# Side-chain replacements in a minibinder against a DUF4375 protein

The site on this DUF4375 domain-containing protein from Pseudomonadaceae mixes greasy leucines and isoleucines with polar and charged groups on a largely helical surface. A binder has to cover the hydrocarbon without leaving those groups cut off from both water and bonding partners.

Target sequence: MTTSSFRNYYFDQIEATRDLLRPIHSNKDTPCALEKTLIREIEVRHENLQAVYVELDELGLGMILQNGSGDSWALILPDASETGTFLYSAFRDIGWMSHYSTDTLDEAVLEAFKSGFTQVAPRDTLDKLSATLEWKKGCERLAHIEAHQRGSLTYSEMLAEFQKIETKHSQPTKLAA

Starting binder, a helical design of 63 residues: GLFDELEKEFIKTERLKEQFKIAKQLILNYFKENDGALGEDDLTEEDKDATRRIIKQAFKDAQ

The two are predicted to dock like this:
């Protein structure tokens, strides 16, 4: 599947959904507010998809998408572990959440879009978030989360390590005596 | 659940599955934004009935 073919397919699916939803007004028992909202939201989804394609064409790798609430993001990258593949990496203010590998750049972008990362975010979003204390604590926690997931730590041991991280960052900087 | 039953009843061909998925996302987002519903299990019977009417109207003749 070519990049252009894949983009056109999903755009066409949004248009077809809008066409299916338009006749709702012929059913007078349907709530007017819900019907109007669905029509508005499909138009917003269409506009957001167009903006995502513009960002993909202008920047590509390194682009960042955000969810509708503006509290979760997806960064589009080459997959360093496998040449010729791509991923999106989901993150929040507390660090990395998940990673999803794909065979093509377009597929990574569209999987992020389908997962709710439907809006283009500022290109410096990660730089700003990664400079915060909450991100630093989150990154330190991640090593223990991964150890728990592979069975190297119990849940209780993981929570104890989280508390050590909080205590470490709550102490005043020690001055040279 | 509600959307699985609606899909089984109204979506008879593969070509409409993506439209159904998009419609489902929009409807669930509406109730999340307006009522705080976190999924279909949080919908009232009135909201479920409205959902059934919209899906039936949109998809009943599209096969």

All structures and binding effects described here are computed, not measured. Each step modifies the parent, the best design so far, and every replacement is in the binder.

## 1. Tyr30Arg+Ile54Met

Binder Tyr30, on helix 2, lies against target Ala33, Leu34 and Thr37, while Ile54, on helix 3, meets target Ile24, Leu34 and Leu38. With Tyr30Arg+Ile54Met, the binder's predicted hold loosens sharply. No reliable bound arrangement emerges. Charge on a greasy patch may be responsible, but the two effects cannot be separated.

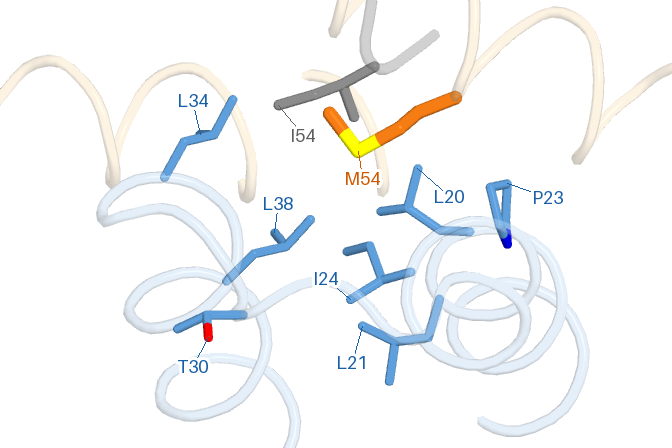
Ile54Met near target Ile24, Leu34 and Leu38, with the old side chain gray, the new one orange and target residues blue. Throughout, dashed lines are the polar contacts of just the one model drawn; the text goes by what most predictions agree on, which may be fewer bonds.

## 2. Gln19Ser

Binder Gln19, on helix 2, hydrogen-bonds to target Gln13 and touches Ala16 and Leu20. In silico, the Gln19Ser variant's affinity improves greatly, and it becomes the parent. Ser19 rests against target Thr17 and hydrogen-bonds to it, while binder Glu18 gains a hydrogen bond to target Tyr10. The shorter side chain probably lets the helix seat better while keeping a polar partner.

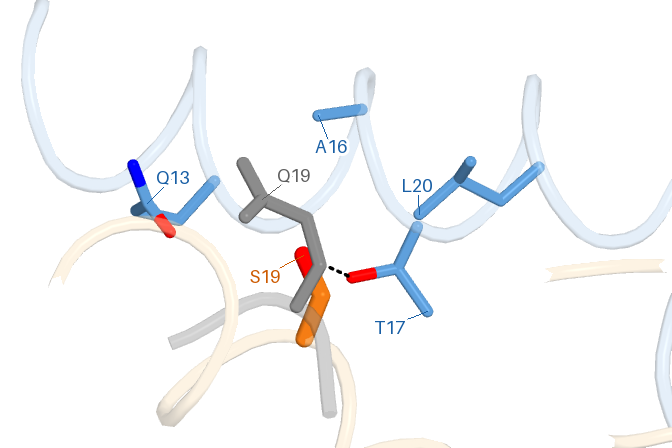
Gln19Ser beside target Gln13, Ala16, Thr17 and Leu20.

## 3. Ile22Arg

Binder Ile22, on helix 2, sits against target Ile14 and Thr17. The sequence containing Ile22Arg is predicted to bind far more loosely. Its placement is uncertain, plausibly because a long, charged side chain cannot fit a space suited to compact hydrocarbon.

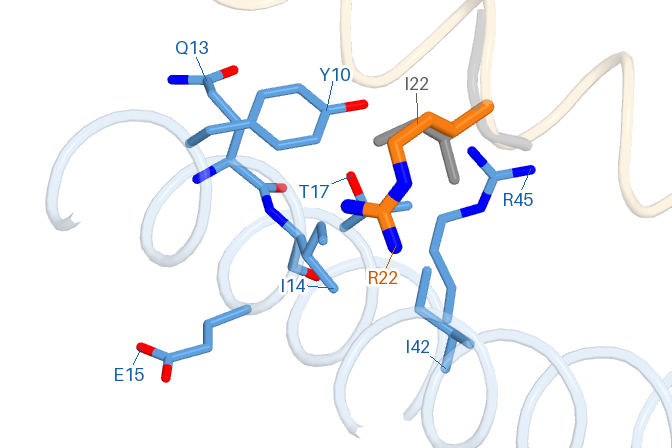
Ile22Arg overlaid on the parent's pose, near target Ile14, Thr17 and Arg45.

## 4. Leu16His+Phe31Asp

On binder helix 2, Leu16 grazes target Leu20 and Phe31 covers target Leu34. For Leu16His+Phe31Asp, the direction of predicted binding is steeply downward. Neither new residue keeps a stable contact, and the binder shifts, parting its Glu18 from target Tyr10 and Gln13. Trading an aromatic ring for a carboxylate beside leucine may contribute.

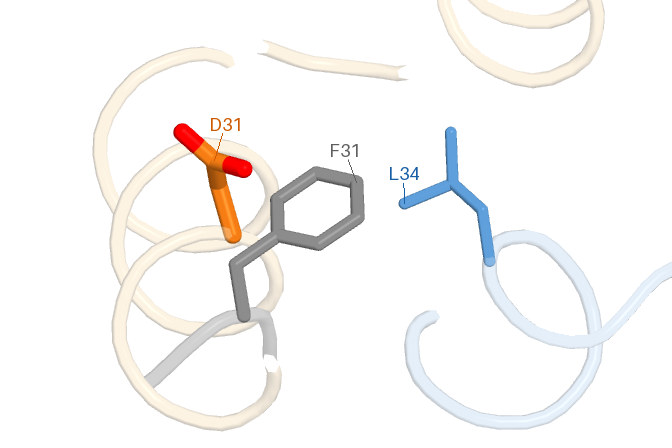
Phe31Asp beside target Leu34.

## 5. Leu26Ala+Ala62Leu

Binder Leu26, on helix 2, contacts target Glu41 and Ile42, while Ala62, in a loop, only brushes target Leu20. With Leu26Ala+Ala62Leu, the modelled hold weakens greatly. The complex has no dependable geometry, and added bulk at position 62 apparently cannot make up for bulk removed at 26.

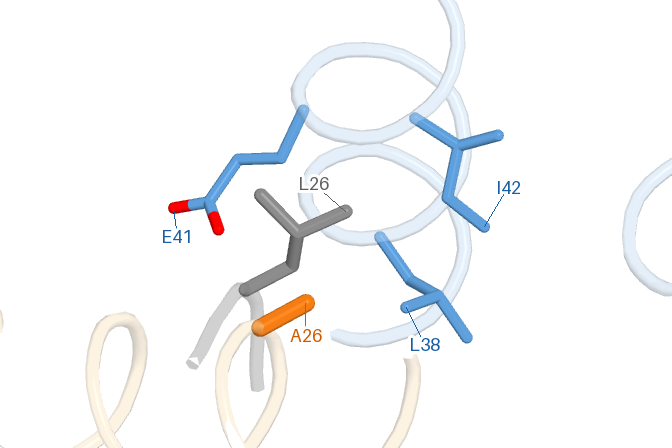
Leu26Ala near target Leu38, Glu41 and Ile42.

## 6. Ile22Val+Tyr30Glu

Binder Ile22 meets target Ile14 and Thr17, and binder Tyr30 covers the patch around target Leu34. The computed affinity of Ile22Val+Tyr30Glu falls far below the parent's. No clear binding mode remains. Valine removes a carbon and glutamate exchanges a ring for a charge, so either could undermine nonpolar packing.

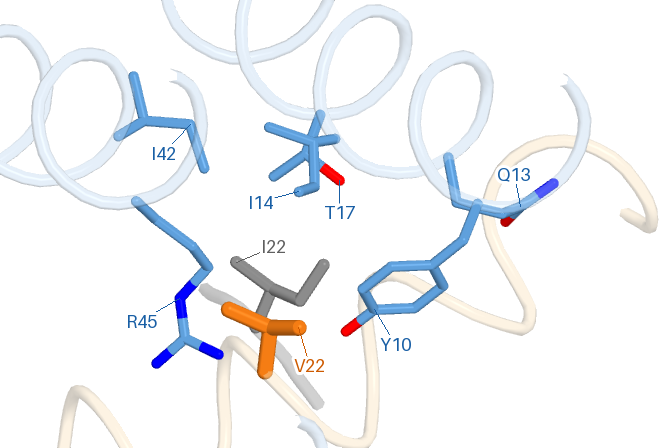
Ile22Val overlaid on the parent's pose, near target Ile14 and Thr17.

## 7. Ser19Ile

Binder Ser19 hydrogen-bonds to target Thr17. The sequence containing Ser19Ile is expected to bind much more loosely. It cannot be placed reliably. Isoleucine lacks the hydroxyl and adds branched bulk, which, together with the glutamine result, suggests that room here is limited.

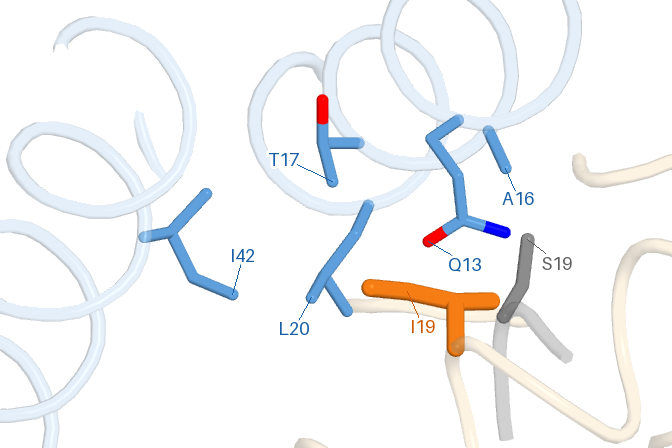
Ser19Ile among target Gln13, Ala16, Thr17 and Leu20.

## 8. Leu26Ala

Binder Leu26, which leans on target Glu41 and Ile42, now changes alone. For Leu26Ala, predicted binding moves sharply downward. Again there is no trustworthy pose, so this replacement would suffice to explain step 5. Alanine's methyl group is probably too short to reach the target helix.

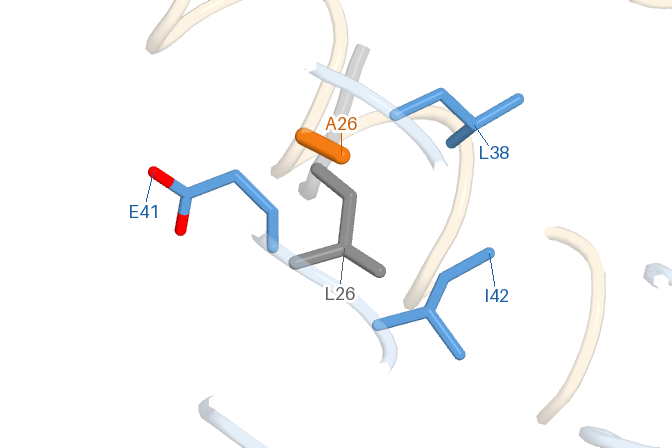
Leu26Ala opposite target Leu38, Glu41 and Ile42.

## 9. Glu18Trp+Tyr30Phe

Binder Glu18, on helix 2, hydrogen-bonds to target Tyr10 and touches Gln13; binder Tyr30 covers target Ala33, Leu34 and Thr37. With Glu18Trp+Tyr30Phe, the predicted hold loosens. Phe30 keeps the same neighbours, while Trp18 spreads over target Tyr9, Tyr10, Gln13 and Lys114 without the hydrogen bond. Broader contact seemingly fails to repay the loss of the carboxylate, the tyrosine hydroxyl or both.

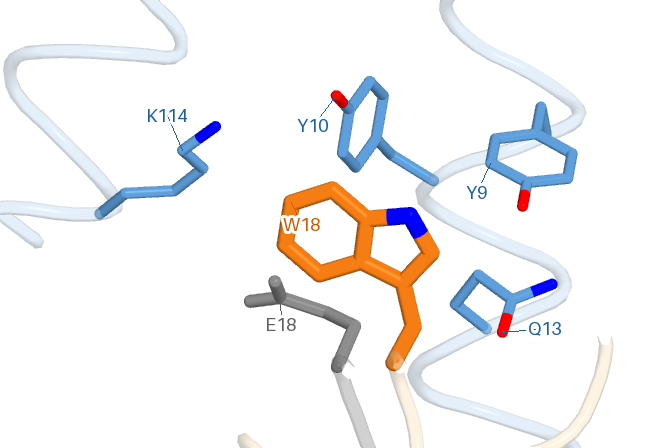
Glu18Trp near target Tyr9, Tyr10, Gln13 and Lys114.

## 10. Phe10Asn+Arg15Lys

Binder Phe10, on helix 1, has no persistent target contact, and Arg15, on helix 2, just reaches target Gln13. In silico, the Phe10Asn+Arg15Lys variant's affinity declines steeply. Its bound position is unresolved, and the contacts do not explain why. Phe10 may support the binder's own fold.

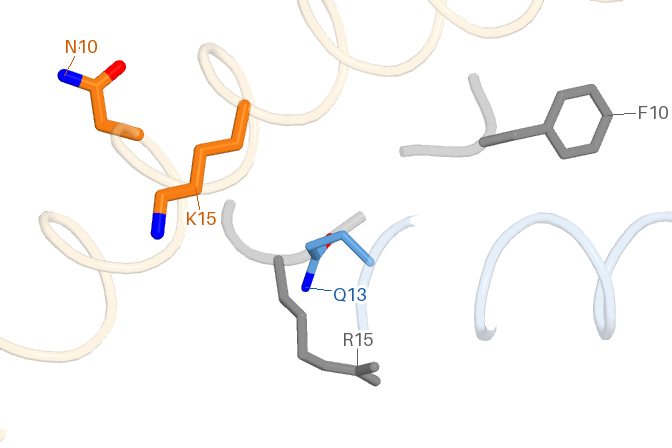
Phe10Asn+Arg15Lys overlaid on the parent's pose, with target Gln13.

## 11. Ser19Ala+Ile22Leu

Binder Ser19 hydrogen-bonds to target Thr17, and binder Ile22 touches target Ile14 and Thr17. The sequence containing Ser19Ala+Ile22Leu binds far more loosely in the model. Ala19 meets target Ala16 instead, Leu22 exchanges target Ile14 for Arg45, and the hydrogen bonds to target Thr17 and Tyr10 disappear. The hydroxyl, the position of the side-chain branch or both appear to matter.

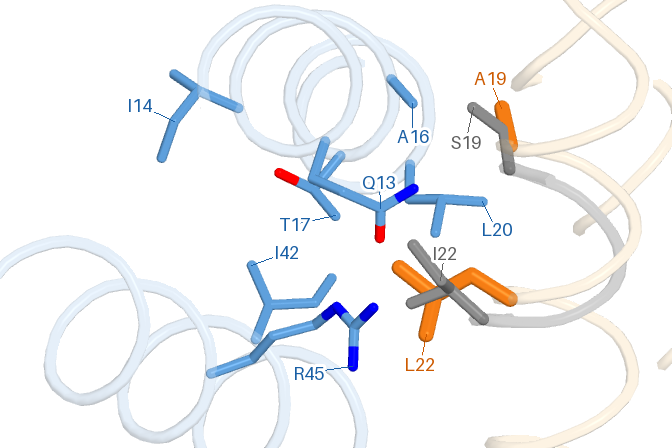
Ser19Ala+Ile22Leu near target Ile14, Ala16, Thr17 and Arg45.

## 12. Ile54Leu

Binder Ile54 nestles among target Ile24, Leu34, Glu35 and Leu38. For Ile54Leu, the direction of computed binding is downward. Leu54 loses target Ile24, and binder Glu18 switches its hydrogen bond from target Tyr10 to Gln13. The isomer probably fits less well, a cost that a new salt bridge from binder Arg15 to target Asp19 does not offset.

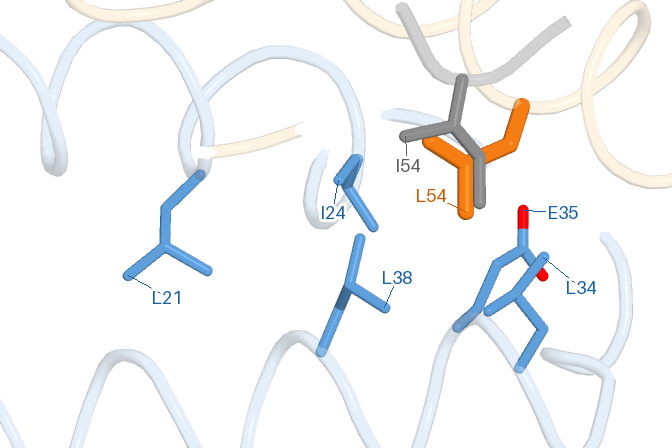
Ile54Leu among target Ile24, Leu34, Glu35 and Leu38.

## 13. Ala58Val+Phe59Ala

Binder Ala58 and Phe59, on helix 3, both touch target Leu20. With Ala58Val+Phe59Ala, the modelled hold slackens. Val58 reaches target Leu20 and Pro23, but Ala59 loses contact. The binder shifts and gives up its hydrogen bonds to target Tyr10 and Thr17, suggesting that redistributing bulk on helix 3 can unseat helix 2.

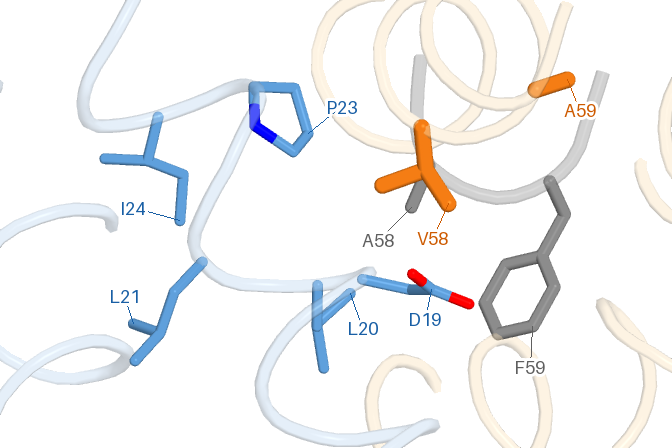
Ala58Val+Phe59Ala near target Leu20 and Pro23.

## 14. Leu26Pro

Binder Leu26 rests against target Glu41 and Ile42. The Leu26Pro variant's predicted affinity declines relative to the parent. Pro26 touches target Leu38 and Glu41 in a shifted pose that lacks the hydrogen bonds to target Tyr10 and Thr17. Proline may distort the helix, though its ring retains some packing, perhaps explaining a milder loss than with alanine.

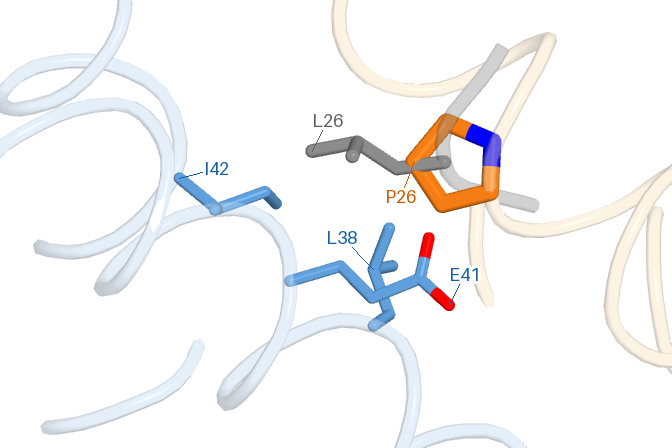
Leu26Pro beside target Leu38, Glu41 and Ile42.

## 15. Tyr30Lys

Binder Tyr30 lies across target Ala33, Leu34 and Thr37. The sequence containing Tyr30Lys is predicted to bind much more weakly. As with the arginine and glutamate variants, no credible pose results. This single replacement supports the inference that the patch prefers a broad, neutral ring to a flexible, charged chain.

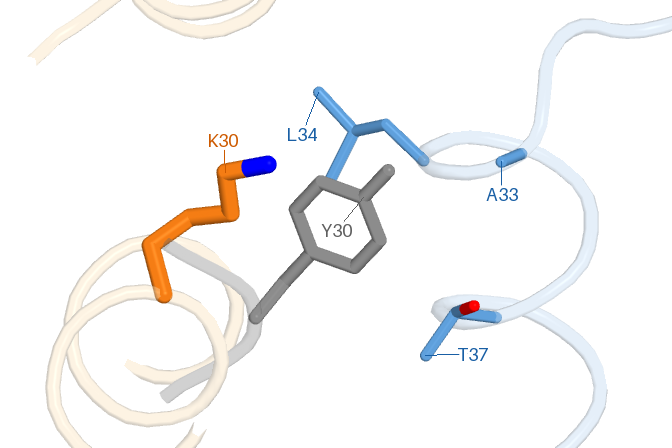
Tyr30Lys overlaid on the parent's pose, beside target Ala33, Leu34 and Thr37.

## 16. Tyr30Phe+Arg53Phe

Binder Tyr30 covers the patch around target Leu34, whereas Arg53, on helix 3, has no lasting target contact. For Tyr30Phe+Arg53Phe, modelled binding turns steeply downward. Phe30 preserves the ring's contacts, Phe53 skims target Ile24, His25 and Glu35, and binder Glu18 loses its hydrogen bond to target Tyr10. These modest changes do not readily explain so large a loss.

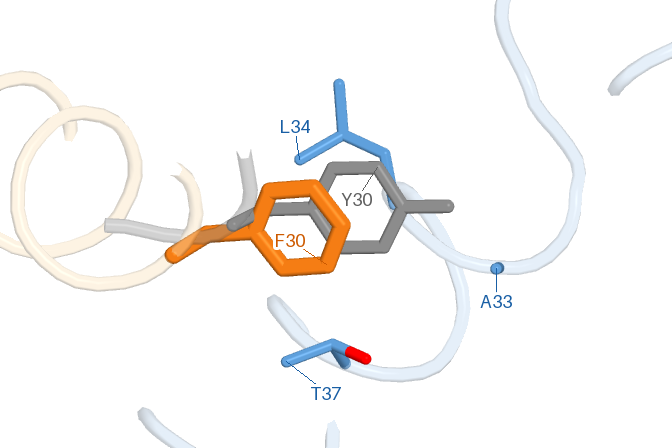
Tyr30Phe against target Ala33, Leu34 and Thr37.

## 17. Ala23Ile+Gln25Phe

On binder helix 2, Ala23 lightly touches target Thr17 and Gln25 hydrogen-bonds to target Arg45. With Ala23Ile+Gln25Phe, the predicted hold tightens, and both replacements join Ser19 in the parent. Ile23 fits against target Thr17 and Leu21, while Phe25 lies on target Gly116. Added nonpolar contact probably outweighs the lost hydrogen bond, although neither replacement can be credited alone.

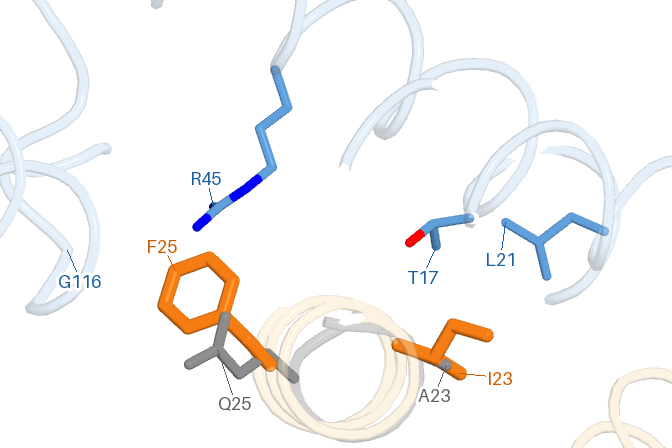
Ala23Ile+Gln25Phe near target Thr17, Leu21, Arg45 and Gly116.

## 18. Lys32Gly+Arg53Met

Binder Lys32, on helix 2, makes no consistent target contact. In the new parent, Arg53 forms a salt bridge with target Glu35, close to the like-charged target Lys28. In silico, the Lys32Gly+Arg53Met variant's affinity drops far below the parent's. Its docking is uncertain. Methionine cannot form the salt bridge and glycine may destabilize the helix, so either could be responsible.

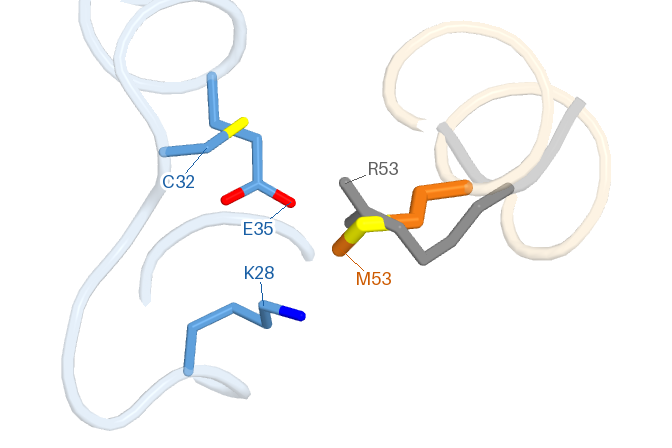
Arg53Met overlaid on the parent's pose, near target Lys28, Cys32 and Glu35.

## 19. Glu18Trp+Phe25Glu

Binder Glu18 hydrogen-bonds to target Tyr10 and touches Gln13, while binder Phe25 covers target Gly116. The sequence containing Glu18Trp+Phe25Glu is computed to bind far more loosely. Trp18 meets target Gln13 and Lys114, Glu25 pairs with target Arg45, and binder Ile22 loses target Ile14. The new salt bridge apparently cannot replace the lost hydrogen bond and packing.

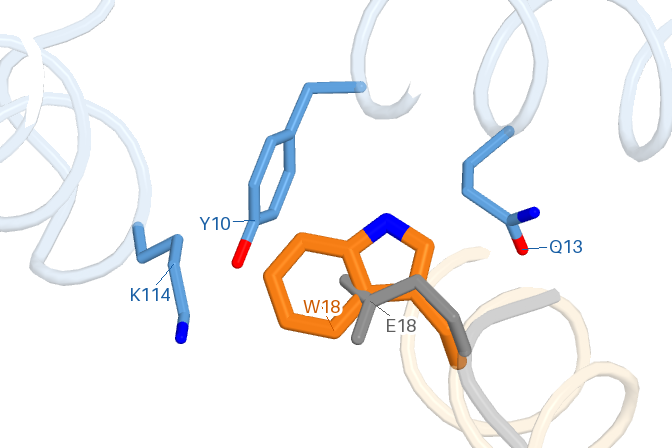
Glu18Trp near target Tyr10, Gln13 and Lys114.

## Final design and target preferences

The best design overall comes from step 17 and carries Gln19Ser+Ala23Ile+Gln25Phe. It is predicted to bind far better than the start, with a confidently modelled interface.

Final sequence: GLFDELEKEFIKTERLKESFKIIKFLILNYFKENDGALGEDDLTEEDKDATRRIIKQAFKDAQ

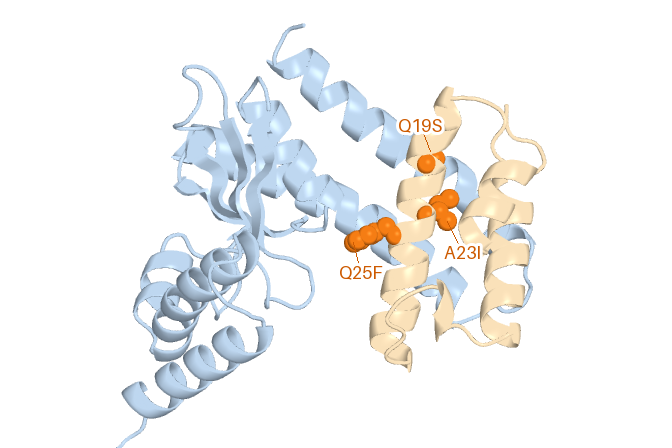
The final complex, with the target pale blue, the binder pale orange and side chains that differ from the start as orange spheres.

The predictions favor a closely fitted nonpolar face on binder helix 2: Ile22 against target Ile14, Leu26 against target Ile42, and the rings of Tyr30 and Phe31 around target Leu34. Larger hydrophobic residues at binder positions 23 and 25 are favored as a pair. On helix 3, isoleucine is preferred to leucine at 54, and Ala58 with Phe59 suits target Leu20.

The favored polar groups have specific partners. The clearest case is a small hydroxyl side chain at binder position 19, bonded to target Thr17. Binder Glu18 with target Tyr10 and binder Arg53 with target Glu35 also look worth keeping, although neither position is varied alone.

The predictions argue against charge at binder positions 22 and 30, bulk at 19, and alanine or proline at 26. They also discourage gaining new contacts at the expense of the hydrogen bonds to target Tyr10 and Thr17.